Tuning a nanobody against a STAS-like protein from Pelistega

The starting design is a 124-residue nanobody that sits against a STAS-like domain-containing protein from Pelistega. Its CDR2 loop lies along the target's strands and an adjoining loop, while CDR3 reaches between strand and helices. All structures here are computational estimates, as is every gain, loss or tie.

Target sequence: MLFRIIHPYLEQGEQVIVSFEGVDSLPSSFVNTALLPLLHHFSFKTIKESLFFENTNSQINTMIKDRFKSATEKQLIIPVVSEPKQPLA

Starting nanobody: QVQLQESGGGLVQAGGSLKLSCTASGLVSSIKVMGWFRQIARKKREFVASILNGGRALNYLDSVKGRFIISRDDAKNTLYLQMNSLKPEDTAVYYCAAALGGPWDNDEEEYDYWGQGTQVTVSS

Modelled complex:
Amino acid sequence: MLFRIIHPYLEQGEQVIVSFEGVDSLPSSFVNTALLPLLHHFSFKTIKESLFFENTNSQINTMIKDRFKSATEKQLIIPVVSEPKQPLA
Amino acid sequence: QVQLQESGGGLVQAGGSLKLSCTASGLVSSIKVMGWFRQIARKKREFVASILNGGRALNYLDSVKGRFIISRDDAKNTLYLQMNSLKPEDTAVYYCAAALGGPWDNDEEEYDYWGQGTQVTVSS
């Protein structure tokens, strides 16, 4: 399951690249189950700094963006965010 | 604190090739992603390609896949765009951009630093 693969790397401040090679479109159910649970453990800022997507298209990008935007604006279910890994220079 | 400078633009015949360069200076160690955008007159800047630090290409605009190749030389802090099989529709001002975090939708608002642009003109 993709969430369980990503989670340990983000805990350690490591970069993760998810490839959508061969994928023409992405359903919202995929984003909801595989990616959005990261918001229970990490701030949106932390996720954006460490999680990258390759071989995407306009539909995939929009689906990911819209689902994360909806999740961060709609609810207070985002867990209390631990400190950033380190400040920027 | 990051400055970007493009070069390599010019006039080329349809079917030809150009290689664009972009040199980054300043606090370059904080850059996570670099990309190329282009602007056709009076339109919003259009995403062209992006590449992760370490040199792994992330994304290409569909209409340029197979024709354009993004690359970077981290030792020189230089981003490249090899543009092959150019079409008149590729005529635009090309901009180098850099982001401190993942630009997921490749919108220009996701990129933190921008170059001045270099003109590419493809004649028919």

Residues are numbered sequentially along each chain, not by an antibody scheme. The binder's K32, V33 and L52 gather around target F52. Binder R56 forms a salt bridge with target E54, and binder L58 and N59 hydrogen bond to the nearby target backbone. In CDR3, W104 occupies a largely hydrophobic pocket lined by target F44, I47, K48, L51, F53, I64 and F68, while D105 and E110 pair with target K65 and K48, respectively. Each round is compared with the parent sequence, the best design up to that point.

What does L to P at position 52, in CDR2, do?

Result: The variant ranks far worse and is dropped. L52 rests against target I17 and F52, whereas the proline variant cannot be placed reliably. Proline probably gives up hydrophobic coverage and may also distort the backbone.

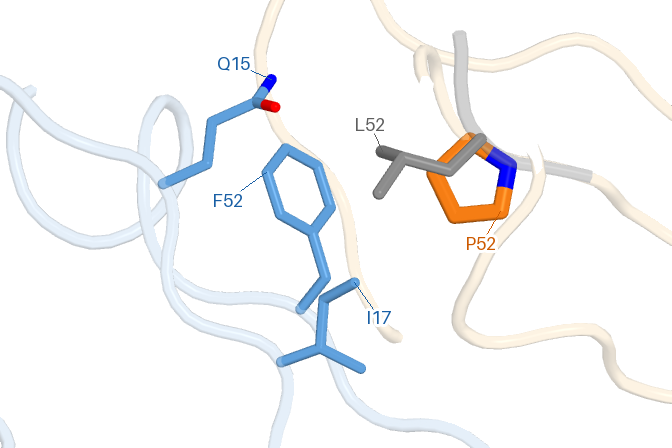
L to P at position 52, overlaid on the earlier pose, with the old side chain gray, the new one orange and target Q15, I17 and F52 blue. The close-ups each come from a single predicted structure, whose polar contacts are dashed; the discussion ignores those that don't recur across predictions.

What about N to H at position 53 in CDR2, with W to T at position 104 in CDR3?

Result: The pair scores below the parent sequence and is discarded. Binder N53 hydrogen bonds to target Q15 and W104 fills the pocket, but their replacements have no dependable modelled position. Threonine is plausibly too small for the pocket, though either substitution could be responsible.

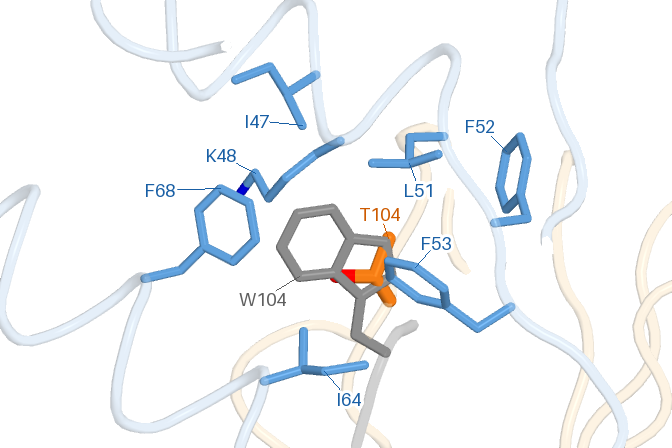
W to T at position 104, with target I47, L51, F53, I64 and F68.

How does CDR3 respond to G to L at position 102?

Result: This is predicted to destabilize the complex greatly, so glycine stays. G102 makes a backbone hydrogen bond with target K48, and no trustworthy pose emerges with leucine. Such a close approach between backbones may leave little room for a bulky side chain.

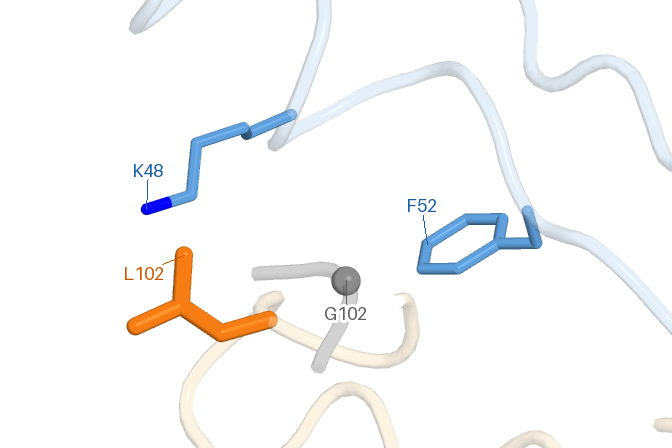
G to L at position 102, beside target K48 and F52.

What follows from G to S at position 102 together with W to F at position 104?

Result: The variant ranks better and becomes the parent sequence. S102 keeps the backbone bond to target K48, gains further hydrogen bonding to K48 and the L51 backbone, and nestles against K48 and F52. F104 retains most of the pocket contacts but loses tryptophan's bond to that same L51 backbone. Serine may be taking over this polar role, although neither substitution can be credited alone. Elsewhere, binder N53 loses its bond to target Q15, and binder D105 its salt bridge.

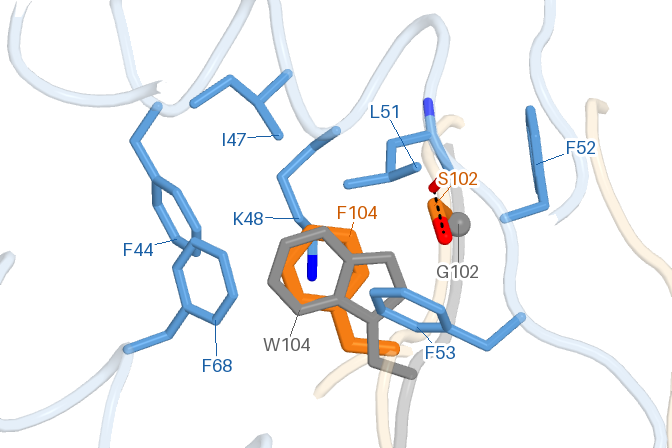
G to S at position 102 and W to F at position 104, among target F44, K48, L51, F52, F53 and F68.

What happens with L to I at position 52 and S to T at position 102?

Result: The design is expected to be a much weaker binder and is set aside. The model is too uncertain to show whether L52's packing or S102's hydrogen bonds have replacements. Both new residues branch next to the backbone, which may fit poorly around target F52 despite their similar chemistry.

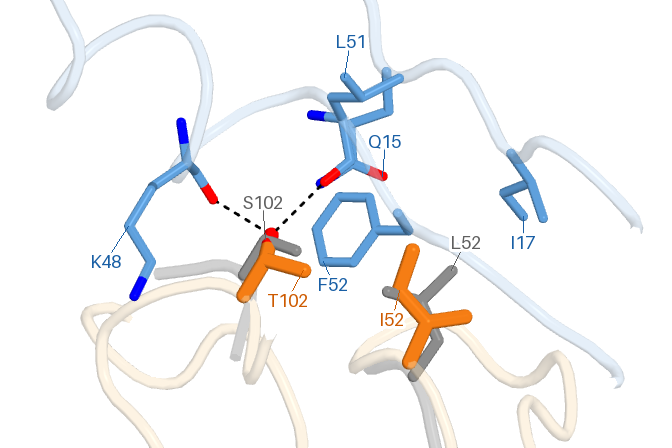
L to I at position 52 and S to T at position 102, near target I17, K48, L51 and F52.

What is the effect of D to G at position 105, in CDR3?

Result: It is predicted to stabilize the complex and is carried forward. D105, already without its salt bridge, leans on target N61 and K65, while glycine only grazes them. Reduced contact does not explain the gain, but glycine's flexibility might help the loop settle beside the pocket.

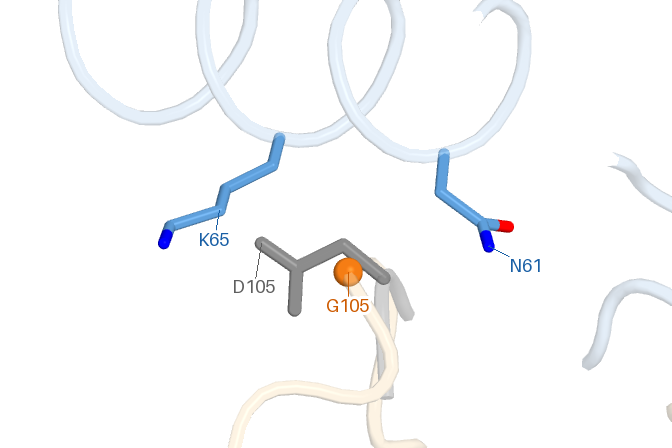
D to G at position 105, next to target N61 and K65.

How do L to E at position 52 and S to D at position 102 fare?

Result: They score far below the parent sequence, which stands. L52 lies against target Q15, I17 and F52, and S102 bonds to the target backbone, but the variant has no reliable pose. Burying a carboxylate against hydrophobic groups or a backbone carbonyl is probably costly, even with target K48 nearby.

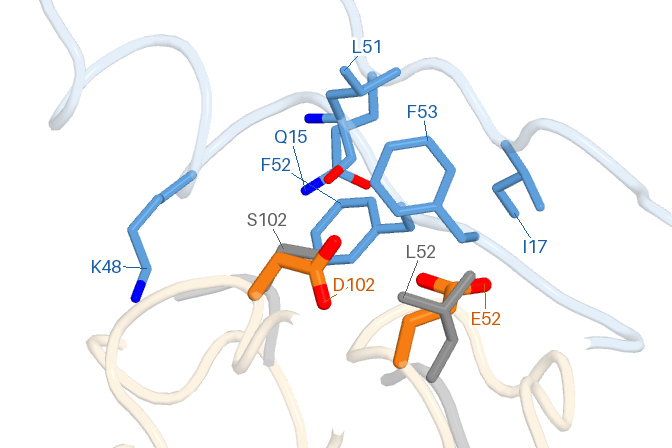
L to E at position 52 and S to D at position 102, with target I17, K48, L51 and F52.

What about L to N at position 52, combined with G to D at position 105?

Result: This ranks far worse and is not kept. Binder N52 still meets target F52 but no longer reaches Q15 or I17, and binder L58 loses its backbone bond to target N55. D105 regains the salt bridge to target K65, and binder N53 its bond to Q15. These polar gains apparently cannot offset the thinner packing and the removal of glycine.

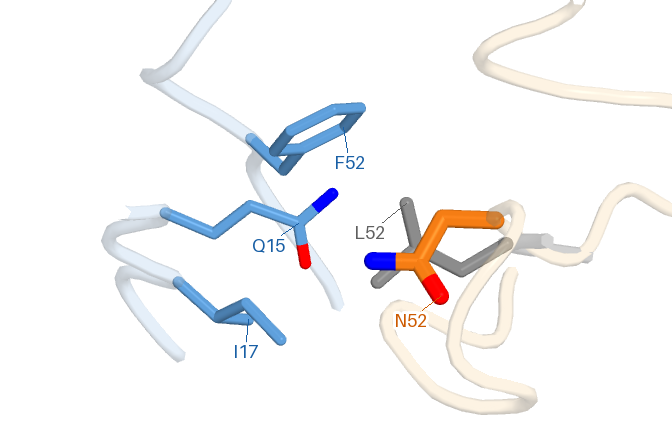
L to N at position 52, facing target Q15, I17 and F52.

What comes of N to Y at position 59 in CDR2, plus S to L at position 102?

Result: The pair is predicted to destabilize the complex severely and is dropped. N59 hydrogen bonds to the backbone of target F53, N55 and T56, a network tyrosine is unlikely to reproduce. The new contacts cannot be assigned with confidence, and leucine at 102 has already fared badly alone, so tyrosine's share is unclear.

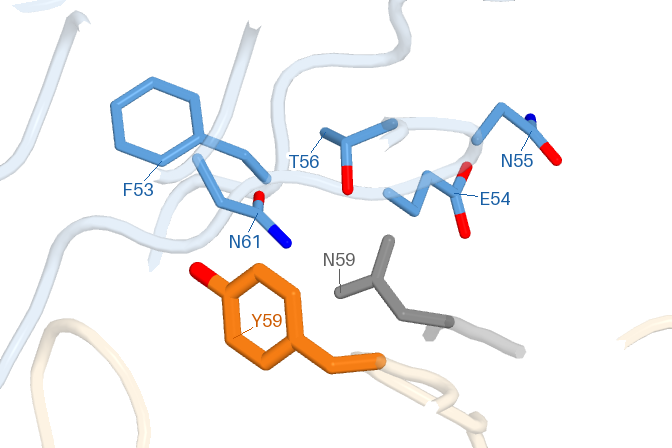
N to Y at position 59, alongside target F53, E54, N55 and T56.

What does G to T at position 105 do?

Result: It scores far below the parent sequence, so glycine remains. Glycine's faint contact with target N61 and K65 gives way to no lasting contact at all. Binder S102 loses its packing on target K48 and its bond to L51, while binder P103 moves against target K48 and F53. Binder K32 also trades target F52 for the E49 backbone. Threonine seems to act by shifting the loop and the pose.

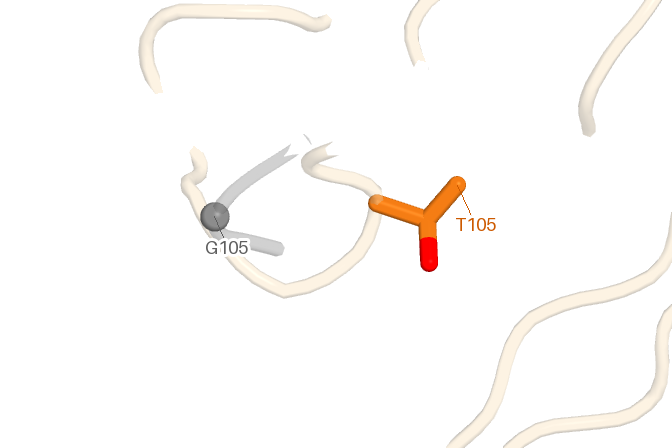
G to T at position 105, with the old binder overlaid on the new pose and no target residue close enough to draw.

How about A to G at position 57 in CDR2, with G to S at position 101 in CDR3?

Result: The variant is expected to be a stronger binder, and both substitutions join the parent sequence. A57 only brushes target E54, whereas G57 hydrogen bonds to it through the backbone. S101 turns a glancing contact with target K48 into real packing. Either or both may account for the gain.

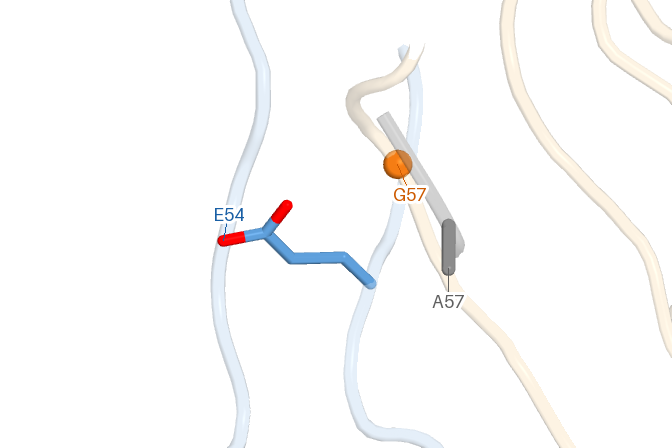
A to G at position 57 near target E54, with the old binder overlaid on the new pose.

What is the effect of S to R at position 30, in CDR1?

Result: The variant ranks about level, and the parent sequence is retained. Neither residue holds a contact with the target, which probably explains the indifference. A new hydrogen bond from the binder's own K65 to the target T56 backbone brings no evident benefit.

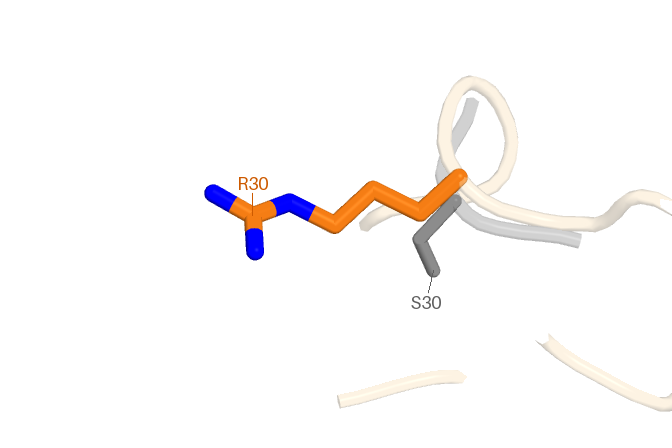
S to R at position 30, with no target residue close enough to draw.

How does G to T at position 105 behave with G57 and S101 in place?

Result: It again ranks far worse and is rejected. Threonine loses glycine's light touch on the target, binder K32 again leaves F52, and S101 swaps its packing on target K48 for a bond to that residue's backbone. The repeat suggests that this part of CDR3 accommodates a branched residue poorly.

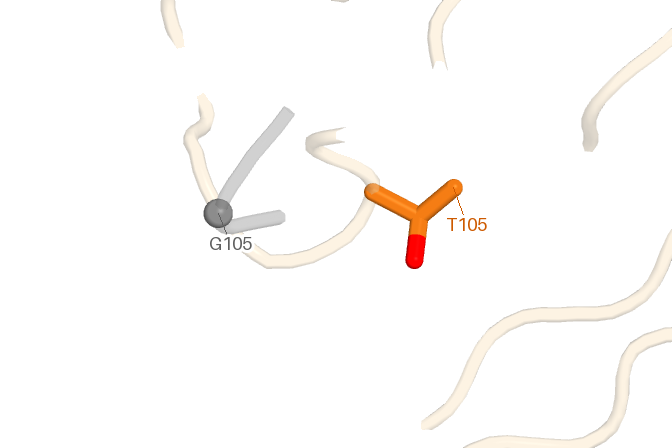
G to T at position 105, with the earlier binder laid onto the new pose and no target residue in drawing range.

What happens with L to N at position 52 and F to W at position 104?

Result: A much weaker binder is expected, and neither substitution is kept. W104 touches the same pocket residues as F104 and restores the bond to the target L51 backbone. Binder N52 again lacks contact with target I17, and S102 stops packing against target K48. Position 52 is the likelier culprit given earlier rounds, but the effects are not separated.

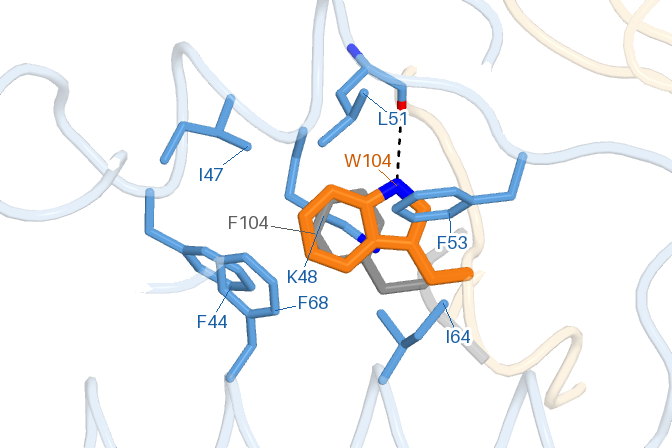
F to W at position 104, surrounded by target F44, I47, L51, F53, I64 and F68.

What about N to K at position 59, with P to S at position 103 in CDR3?

Result: The design scores far below the parent sequence and is discarded. K59 rests on target F53 but makes none of asparagine's hydrogen bonds. P103 only skims target K48, and S103 has no persistent partner. The lost bonds are a plausible cause, though removing proline may also loosen CDR3, where F104 loses touch with target I47.

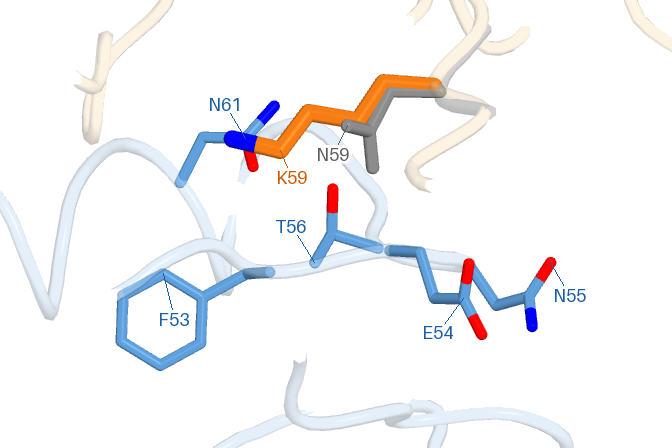
N to K at position 59, beside target F53, E54, N55 and T56.

How do L to W at position 58 in CDR2 and F to Y at position 104 fare?

Result: They rank worse, leaving the parent sequence unchanged. W58 preserves the backbone bond to target N55. Y104 hydrogen bonds to the backbone of target I47 and L51 but stops packing against them, and binder E110 loses its salt bridge with target K48. A hydroxyl may suit this pocket poorly, although W58 could contribute.

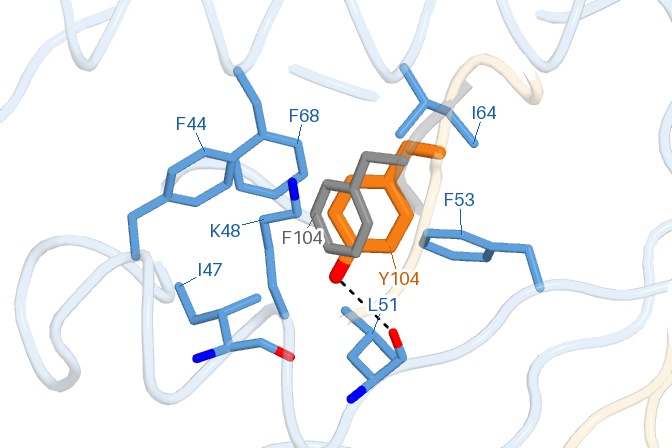
F to Y at position 104, among target F44, I47, K48, L51, F53 and F68.

What does S to N at position 101 do alongside F to Y at position 104?

Result: The pair is predicted to destabilize the complex and is not adopted. N101 lies against target K48 as serine does. Y104 bonds to the target L51 backbone and reaches target K65, but again gives up packing on I47 and L51. That recurring trade points toward tyrosine without isolating it.

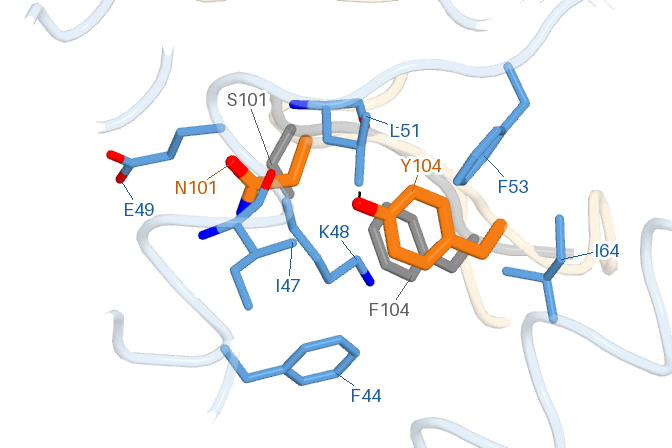
S to N at position 101 and F to Y at position 104, with target F44, I47, K48, L51 and F53.

The best design overall comes from round 11. It carries A to G at position 57, G to S at positions 101 and 102, W to F at position 104 and D to G at position 105. It ranks far better than the start, with a confidently predicted interface.

Final nanobody: QVQLQESGGGLVQAGGSLKLSCTASGLVSSIKVMGWFRQIARKKREFVASILNGGRGLNYLDSVKGRFIISRDDAKNTLYLQMNSLKPEDTAVYYCAAALSSPFGNDEEEYDYWGQGTQVTVSS

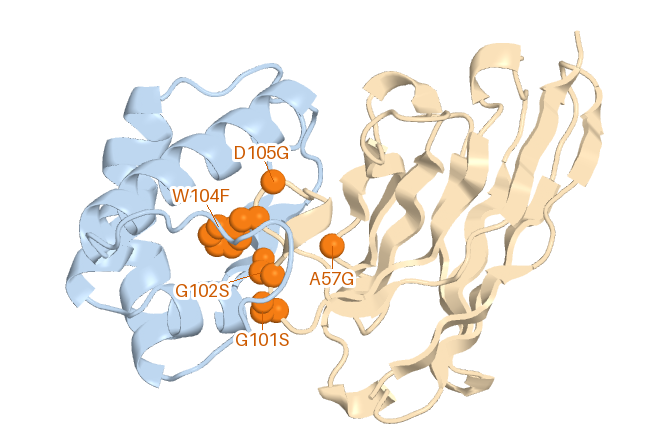
The final complex, with the target pale blue, the binder pale orange and side chains that differ from the start as orange spheres.

For this target, the predictions favor hydrophobic packing flanked by close hydrogen bonds to its backbone. In CDR3, that means an aromatic ring at 104, with phenylalanine in the best design, and a small residue at 102, where serine reaches the backbone of target L51. Glycine is preferred at 105. In CDR2, they favor leucine at 52 to cover target I17 and F52, and asparagine at 59 to engage target F53, N55 and T56. Binder G57 and S101 are favored as a pair. Around this core, binder R56, D107 and E110 form modelled salt bridges with target E54, K65 and K48, though no round tests those positions.

The clearest things the predictions disfavor are proline at 52, leucine at 102 and threonine at 105. Paired substitutions also argue, less directly, against polar residues or isoleucine at 52, threonine or aspartate at 102, long or bulky residues at 59, and threonine or tyrosine at 104. Designs that add a hydrogen bond while giving up packing on target I17 or in the pocket tend to rank worse.